Side-chain edits in a minibinder for an ABC-type ATPase

The target was the ATPase component of a bacterial ABC-type uptake system.

Target sequence: MADLRAQAWQTLSGGERQRVHIARALAQSPRVMFLDEPTNHLDIHHQIEILRMVRRLDLTSIIALHDLNLAAMFCDRIVVLQAGTVAACGTPAEVLTQTLLRKVFRVEAEVSFGPEPGQPHIRFSGV

Starting binder: MAKWVRYEDYVTILLDSGVKIVYLYTDGRLPNVYAVREPNGEFSDEEIKEIVLVFYDVMKELRNQ

Here is the predicted structure of the unmutated complex.
């Protein structure tokens, strides 16, 4: 039997701590939960684990991410801001295009579609 | 206009419409990309844009404090 009330917080992994934060946020009974870069400082395993957990929640969630391929894996829609205004909003396939990547992110990239329908995959090739 | 209250680990934001948003923040930068998961289809594209812009504004204020 484990009791987590001792010094357990300091022994939790970054992923475990993030799960506790999400639980505390859900206790506020929000209609929308917003996560600011919840994958920061986590290895890829835990990044995907957190995103999958959020995806299973039965409420609208918005995650600020800078990894475009992770964003495409997670979401139904993407909103892209540029200079504080909306530059694009739509499905990952509608938003993550060579035109937008070049114009807003100022990168050269190839956009392909893998086995998942409508999920783009971005290969960055330069600036 | 949005009203918001900061706690130690999160911020609550209340929109004029009555929608309550809970924001888990880190000391992150203002990112350009917002991934939206909407299992119930309850918000229009315009509502989602408004929510993201409100969050962007709250983040800017938090960074200035």
């Amino acid at each position: 039997m484990a009791d987590l009330r001792a010094q357990a917080w300091q022994t939790l992994s970054g992923g475990e701590r993030q799960r506790v934060h999400i639980a505390r946020a859900l206790a506020q009974s929000p209609r929308v939960m917003f996560l600011d870069e919840p994958t920061n400082h986590l290895d890829i395993h835990h990044q995907i684990e957190i995103l999958r957990m959020v995806r299973r929640l039965d409420l609208t969630s918005i995650i600020a991410l800078h990894d475009l391929n992770l964003a495409a894996m997670f979401c139904d829609r993407i909103v892209v801001l540029q200079a504080g205004t909306v530059a694009a909003c739509g499905t990952p396939a509608e938003v993550l295009t060579q035109t937008l990547l070049r114009k807003v992110f100022r990168v050269e990239a190839e956009v392909s579609f893998g086995p998942e329908p409508g999920q783009p995959h971005i290969r960055f090739s330069g600036v | 206009m949005a009203k918001w209250v900061r706690y130690e680990d999160y911020v609550t934001i209340l929109l004029d419409s009555g929608v309550k948003i809970v924001y888990l923040y880190t000391d992150g930068r203002l990112p350009n990309v917002y991934a939206v998961r909407e299992p119930n289809g309850e918000f229009s594209d315009e509502e989602i844009k408004e929510i993201v812009l409100v969050f962007y504004d709250v983040m800017k204020e938090l960074r200035n404090q």

All structures and binding outcomes here were predicted, with no experimental measurements behind them.

Step 1. A35F changed a binder alanine in strand 4 that touched target Ala71, Phe74 and Cys75, and F43T removed a loop ring lying against target Arg31, Val32 and Thr60. Once both were introduced, the predicted interaction persisted essentially unaltered. The new phenylalanine reached target Leu65, Leu68 and Ile78, while the threonine hydrogen-bonded to Arg31 and Thr60, perhaps offsetting lost packing. The starting design remained the parent, the best design so far.

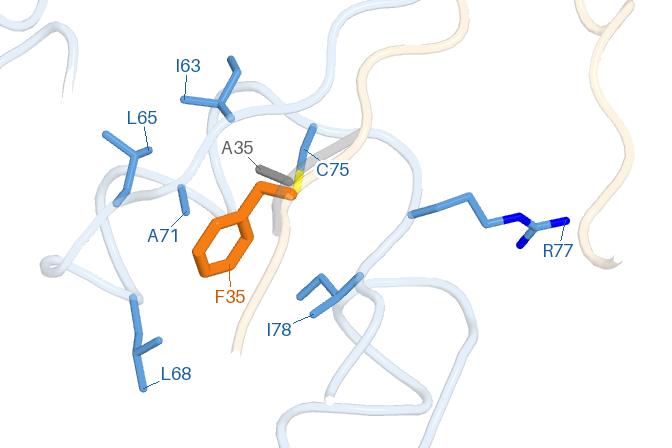
A35F near target Leu65, Leu68, Ala71 and Ile78, with the old side chain gray, the new one orange and target residues blue. Throughout, dashed lines are the polar contacts of just the one model drawn; some don't hold up in repeat predictions, and the text doesn't count them.

Step 2. L24D replaced a strand 3 leucine nestled among target His21, Ile22, Ala25 and Leu35, and R37H a strand 4 arginine salt-bridged to target Asp76. For this binder, the pair greatly hindered predicted binding and was dropped. No reliable pose emerged. Burying a carboxylate in a largely nonpolar site was a plausible cost, though neither edit was tested alone.

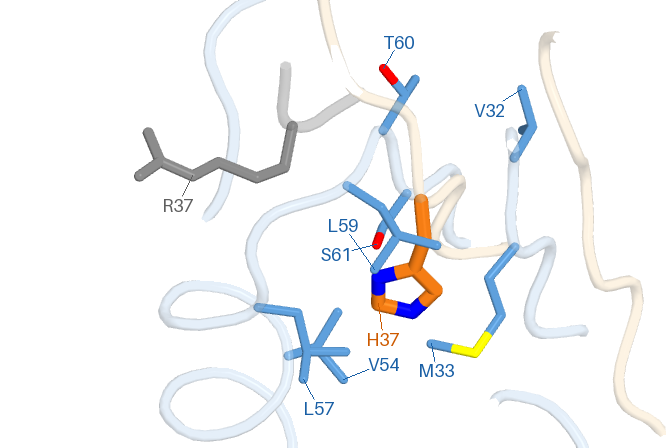
R37H, laid onto the parent's pose, near target Val54, Leu57, Leu59 and Ser61.

Step 3. L24I altered the same leucine, and Y34F a strand 4 tyrosine touching target Phe34, Ile62, Ala64 and Leu81. In predicted binding, this was neither gain nor loss, and the parent stayed. Both replacements kept their contacts, suggesting that the branching could vary and the hydroxyl was dispensable.

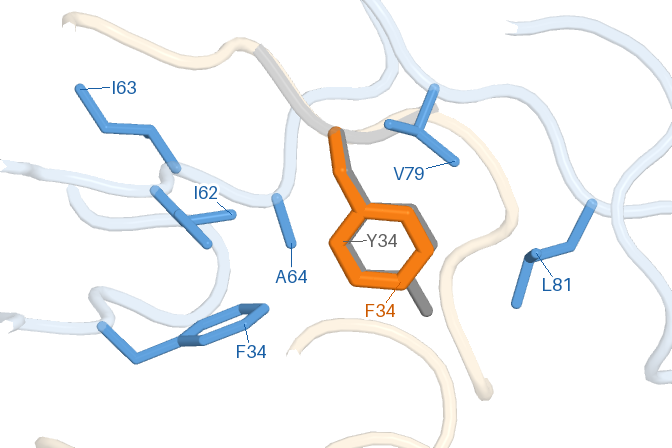
Y34F among target Phe34, Ile62, Ala64 and Leu81.

Step 4. E38K reversed a loop charge paired with target Arg77, and F55L changed a helix residue resting on target Phe34. With these edits, the modelled interaction strengthened, and the variant became the parent. The lysine lost the salt bridge but lay against Arg77. The leucine touched target Phe34 and Ile62, and binder Met59 also reached Phe34, so a better helix fit was the likelier cause.

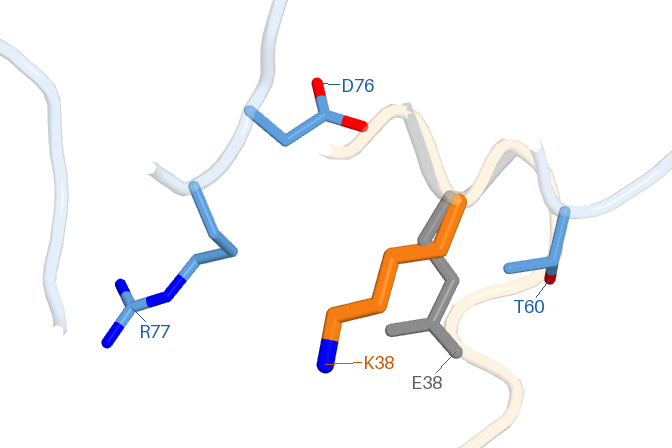
E38K beside target Thr60, Asp76 and Arg77.

Step 5. In strand 3, K20A removed a side chain that touched target Pro30 and hydrogen-bonded to the Gln28 backbone, while I21V shortened one on target Val32. The pair was binding-neutral in the prediction and was not kept. Valine still met Val32, and alanine preserved the backbone bonds to target Arg31 and Val32, which probably mattered more than the lysine side chain.

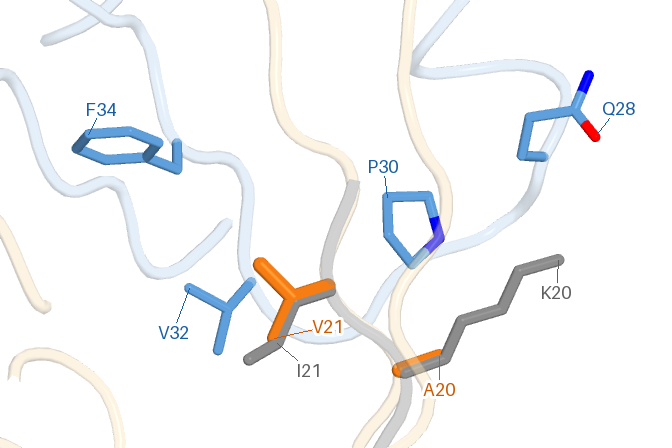
K20A and I21V near target Gln28, Pro30 and Val32.

Step 6. N32L changed a loop residue on target Leu81, and D45K a helix residue salt-bridged to target Arg77. Computed binding was level with the parent, which was retained. Leucine kept the backbone bond to Leu81, and lysine hydrogen-bonded to the target Cys89 backbone, possibly compensating for the lost ion pair.

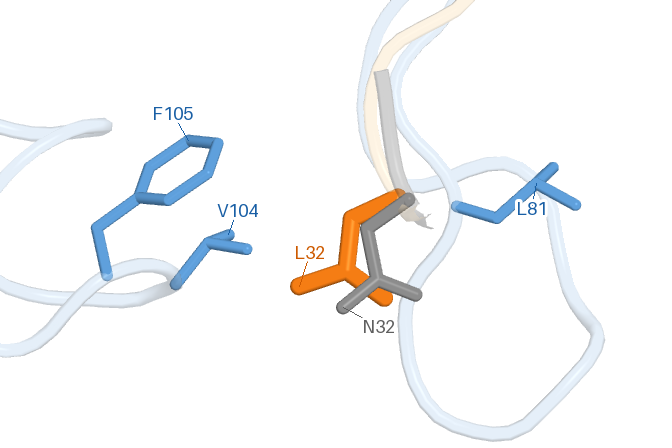
N32L near target Leu81, Val104 and Phe105.

Step 7. I21H and Y34H replaced strand residues lying, respectively, on target Val32 and among target Phe34, Ile62 and Leu81. Once they were introduced, the predicted interaction weakened, and both were discarded. The histidines touched the same partners, but their polar rings probably suited these hydrophobic surfaces poorly. Their separate effects were unresolved.

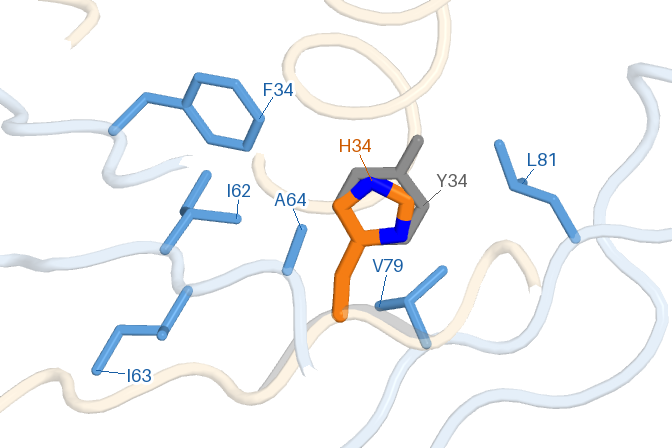
Y34H among target Phe34, Ile62 and Leu81.

Step 8. I21V trimmed the residue on target Val32, and K38D replaced the lysine against target Thr60 and Arg77. For this binder, the edits were predicted to be neutral and were left behind. Valine held its contact, while aspartate hydrogen-bonded to Thr60 and restored the Arg77 salt bridge. That bridge apparently added little, perhaps because water competed for the charges.

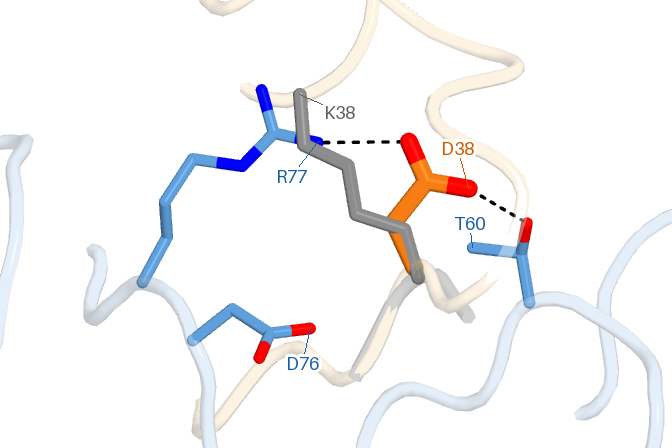
K38D beside target Thr60, Asp76 and Arg77.

Step 9. I21M again varied the contact with target Val32, and E42L removed a loop charge paired with target Arg31. Expected binding neither rose nor fell, so the parent stood. Methionine still touched Val32, whereas leucine found no lasting partner, suggesting that this salt bridge was also expendable.

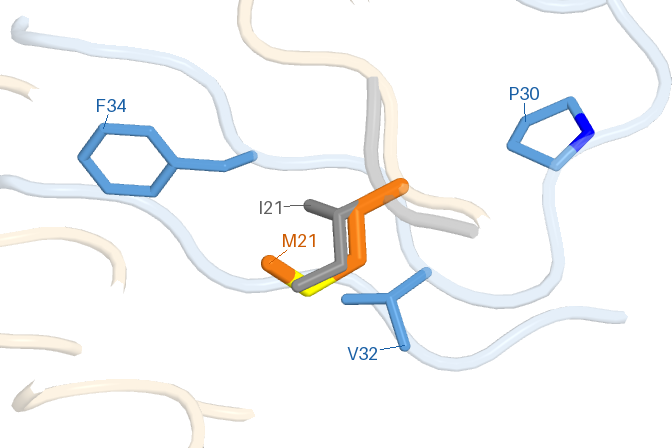
I21M near target Pro30, Val32 and Phe34.

Step 10. D27G changed a loop aspartate with no stable target contact, and K38E returned glutamate to the site by target Thr60 and Arg77. With both in place, the predicted interaction strengthened, giving a new parent. The glycine backbone hydrogen-bonded to target Asp36, and the glutamate to Thr60. Greater loop freedom and less negative charge near Asp36 may have helped, although neither edit was isolated.

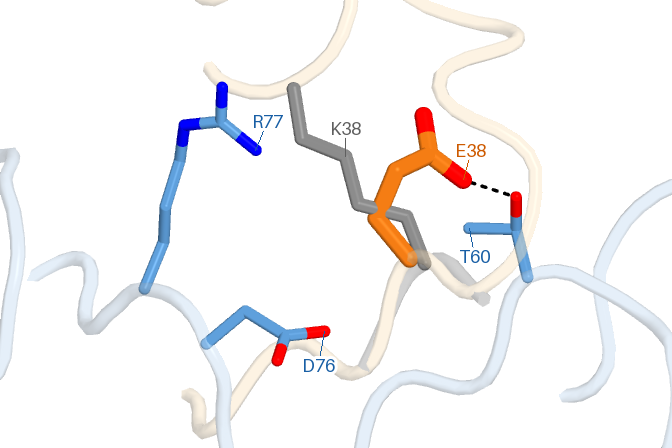
K38E beside target Thr60, Asp76 and Arg77.

Step 11. Y23M replaced a strand 3 tyrosine that touched target Phe34 and hydrogen-bonded to Asp36, and R29S shortened a loop arginine grazing target Glu37 and His66. Together they helped modelled binding and were carried forward. Methionine kept only the Phe34 contact, serine brushed Glu37, and binder Thr26 now hydrogen-bonded to target Asp36. The smaller side chains may have let the loop settle there.

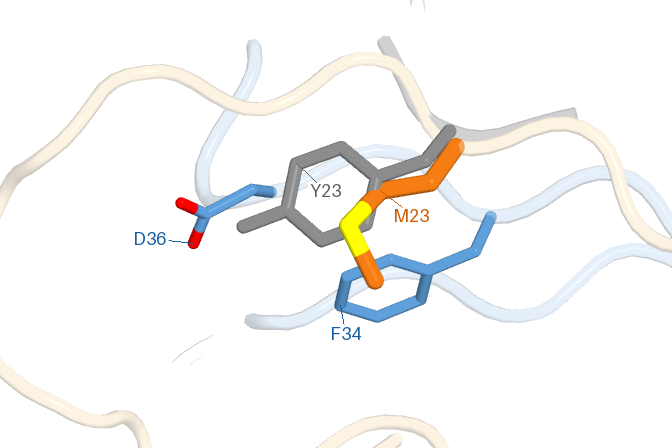
Y23M beside target Phe34 and Asp36.

Step 12. M23F changed the methionine on target Phe34, and R37I the arginine that paired with target Asp76, touched Phe74 and hydrogen-bonded to the Arg55 backbone. In predicted binding, this fell behind the parent and was dropped. Phenylalanine kept the methionine's contact, but isoleucine lost those interactions of the arginine while lying against target Arg55 and Cys75. The missing polar bonds were a likely, unproven, cause.

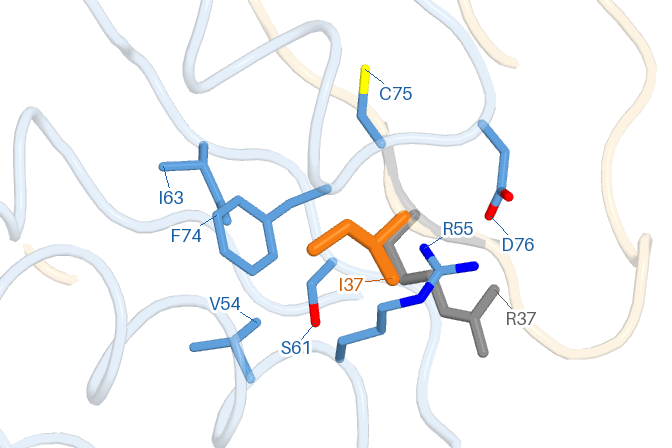
R37I near target Arg55, Phe74, Cys75 and Asp76.

Step 13. V22M lengthened a strand 3 residue against target Ala25, Gln28 and Pro30, and I51V shortened a helix residue skimming target Val32 and Ile62. The computed interaction remained much as before, and the parent was unchanged. Methionine kept the same partners and backbone bonds, and valine grazed Ile62, suggesting some latitude in size at both sites.

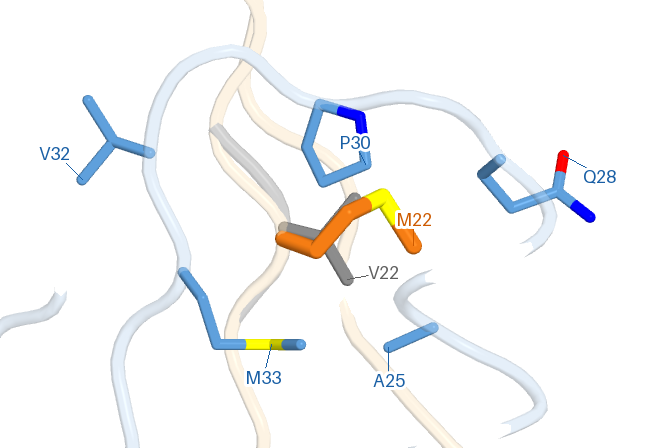
V22M near target Ala25, Gln28 and Pro30.

Step 14. L24I revisited the leucine by target Ile22 and Leu35, and E38D shortened the glutamate paired with target Arg77. The combination was binding-neutral in the model and was not adopted. Both positions kept their partners. Binder Arg37 lost its salt bridge to target Asp76, so that bridge alone seemed unlikely to explain step 12.

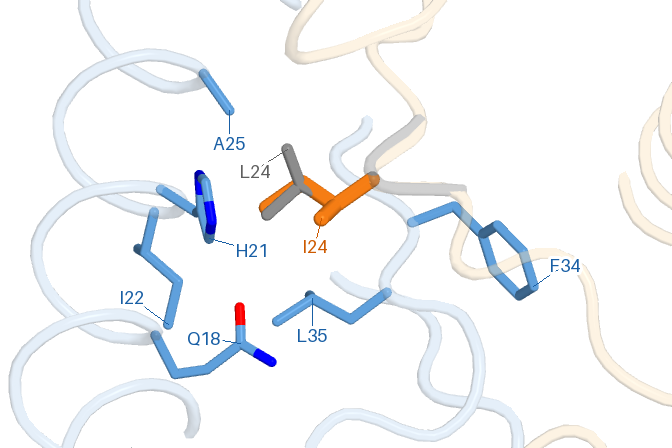
L24I among target His21, Ile22, Ala25 and Leu35.

Step 15. L24I, at that same site, was paired with Y25F, at a strand 3 tyrosine only brushing target Asp36. Predicted binding showed neither gain nor loss, and the parent remained. Contacts were essentially unchanged, consistent with both edits being conservative.

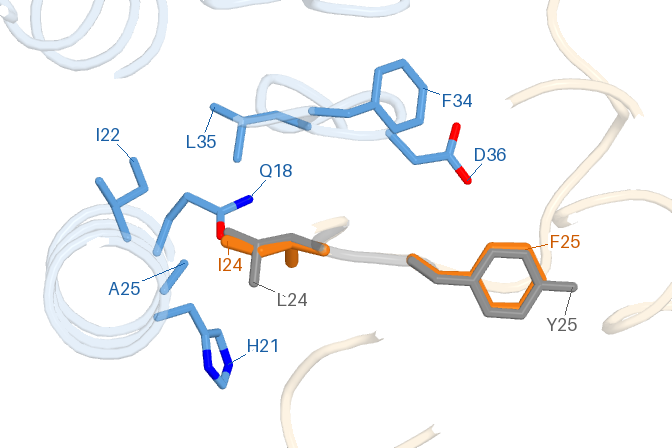
L24I and Y25F near target Ile22, Ala25, Leu35 and Asp36.

Step 16. V36F enlarged a strand 4 residue against target Ile62 and Arg77, and D45S removed the helix charge paired with Arg77. Once they were introduced, the modelled interaction held steady, and neither was kept. The ring touched target Ile62 and Val79, serine hydrogen-bonded to Arg77, and binder Ile48 joined the interface. Losses elsewhere, including binder Leu55 leaving target Ile62, may have cancelled these gains.

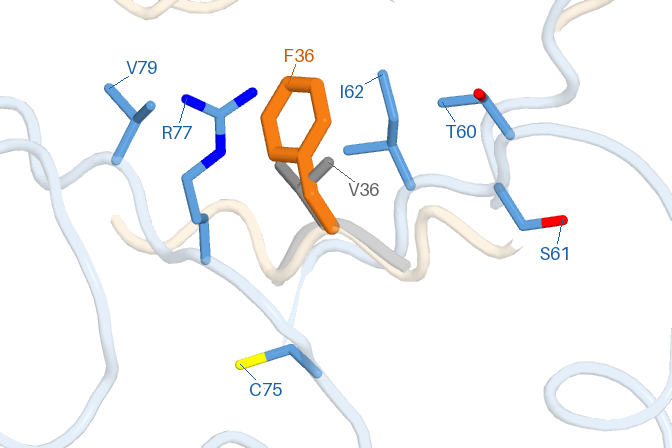
V36F near target Ile62, Arg77 and Val79.

Step 17. K20A removed the lysine bonded to the target Gln28 backbone, and Y34F altered the ring among target Phe34, Ile62 and Leu81. For this binder, the pair was predicted to be neutral, and the parent stayed. Backbone pairing and ring packing survived, again suggesting that the amine and hydroxyl contributed little.

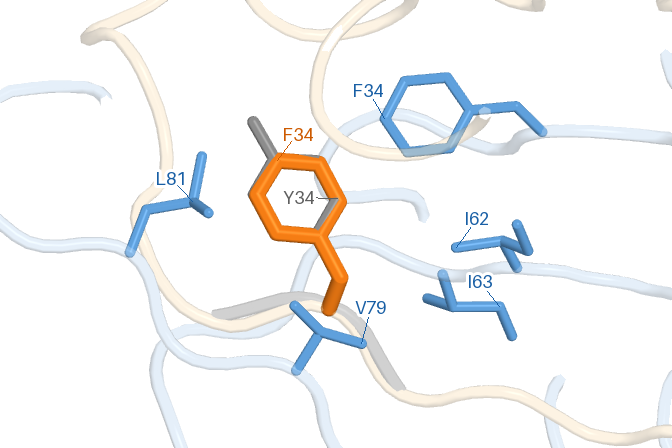
Y34F among target Phe34, Ile62, Val79 and Leu81.

The best design was the parent from step 11. It carried Y23M, D27G, R29S and F55L, and its predicted binding was far better than that of the start.

Final binder: MAKWVRYEDYVTILLDSGVKIVMLYTGGSLPNVYAVREPNGEFSDEEIKEIVLVLYDVMKELRNQ

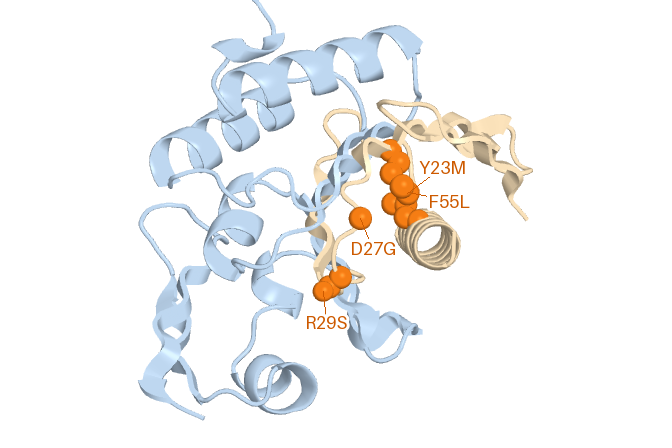
The final complex, with the target pale blue, the binder pale orange and side chains that differ from the start as orange spheres.

The predictions favored a binder whose strands paired with the target backbone, through binder positions 20 to 24 along target Arg31 to Asp36, and positions 32 to 37 between target Ser61 to Leu65 and Asp76 to Leu81. Nonpolar side chains suited these strands: isoleucine, valine or methionine at 21, valine or methionine at 22, leucine or isoleucine at 24, and tyrosine or phenylalanine at 34. Arginine was best retained at 37. Predicted gains, always from paired edits, accompanied binder Met23 and Leu55 on target Phe34, and small, uncharged loop residues at 27 and 29 near target Asp36 and Glu37.

The combinations the predictions disfavored were binder Asp24 with His37, His21 with His34, and Phe23 with Ile37. Salt bridges from binder positions 38, 42 and 45 appeared optional beside the backbone pairing and hydrophobic fit.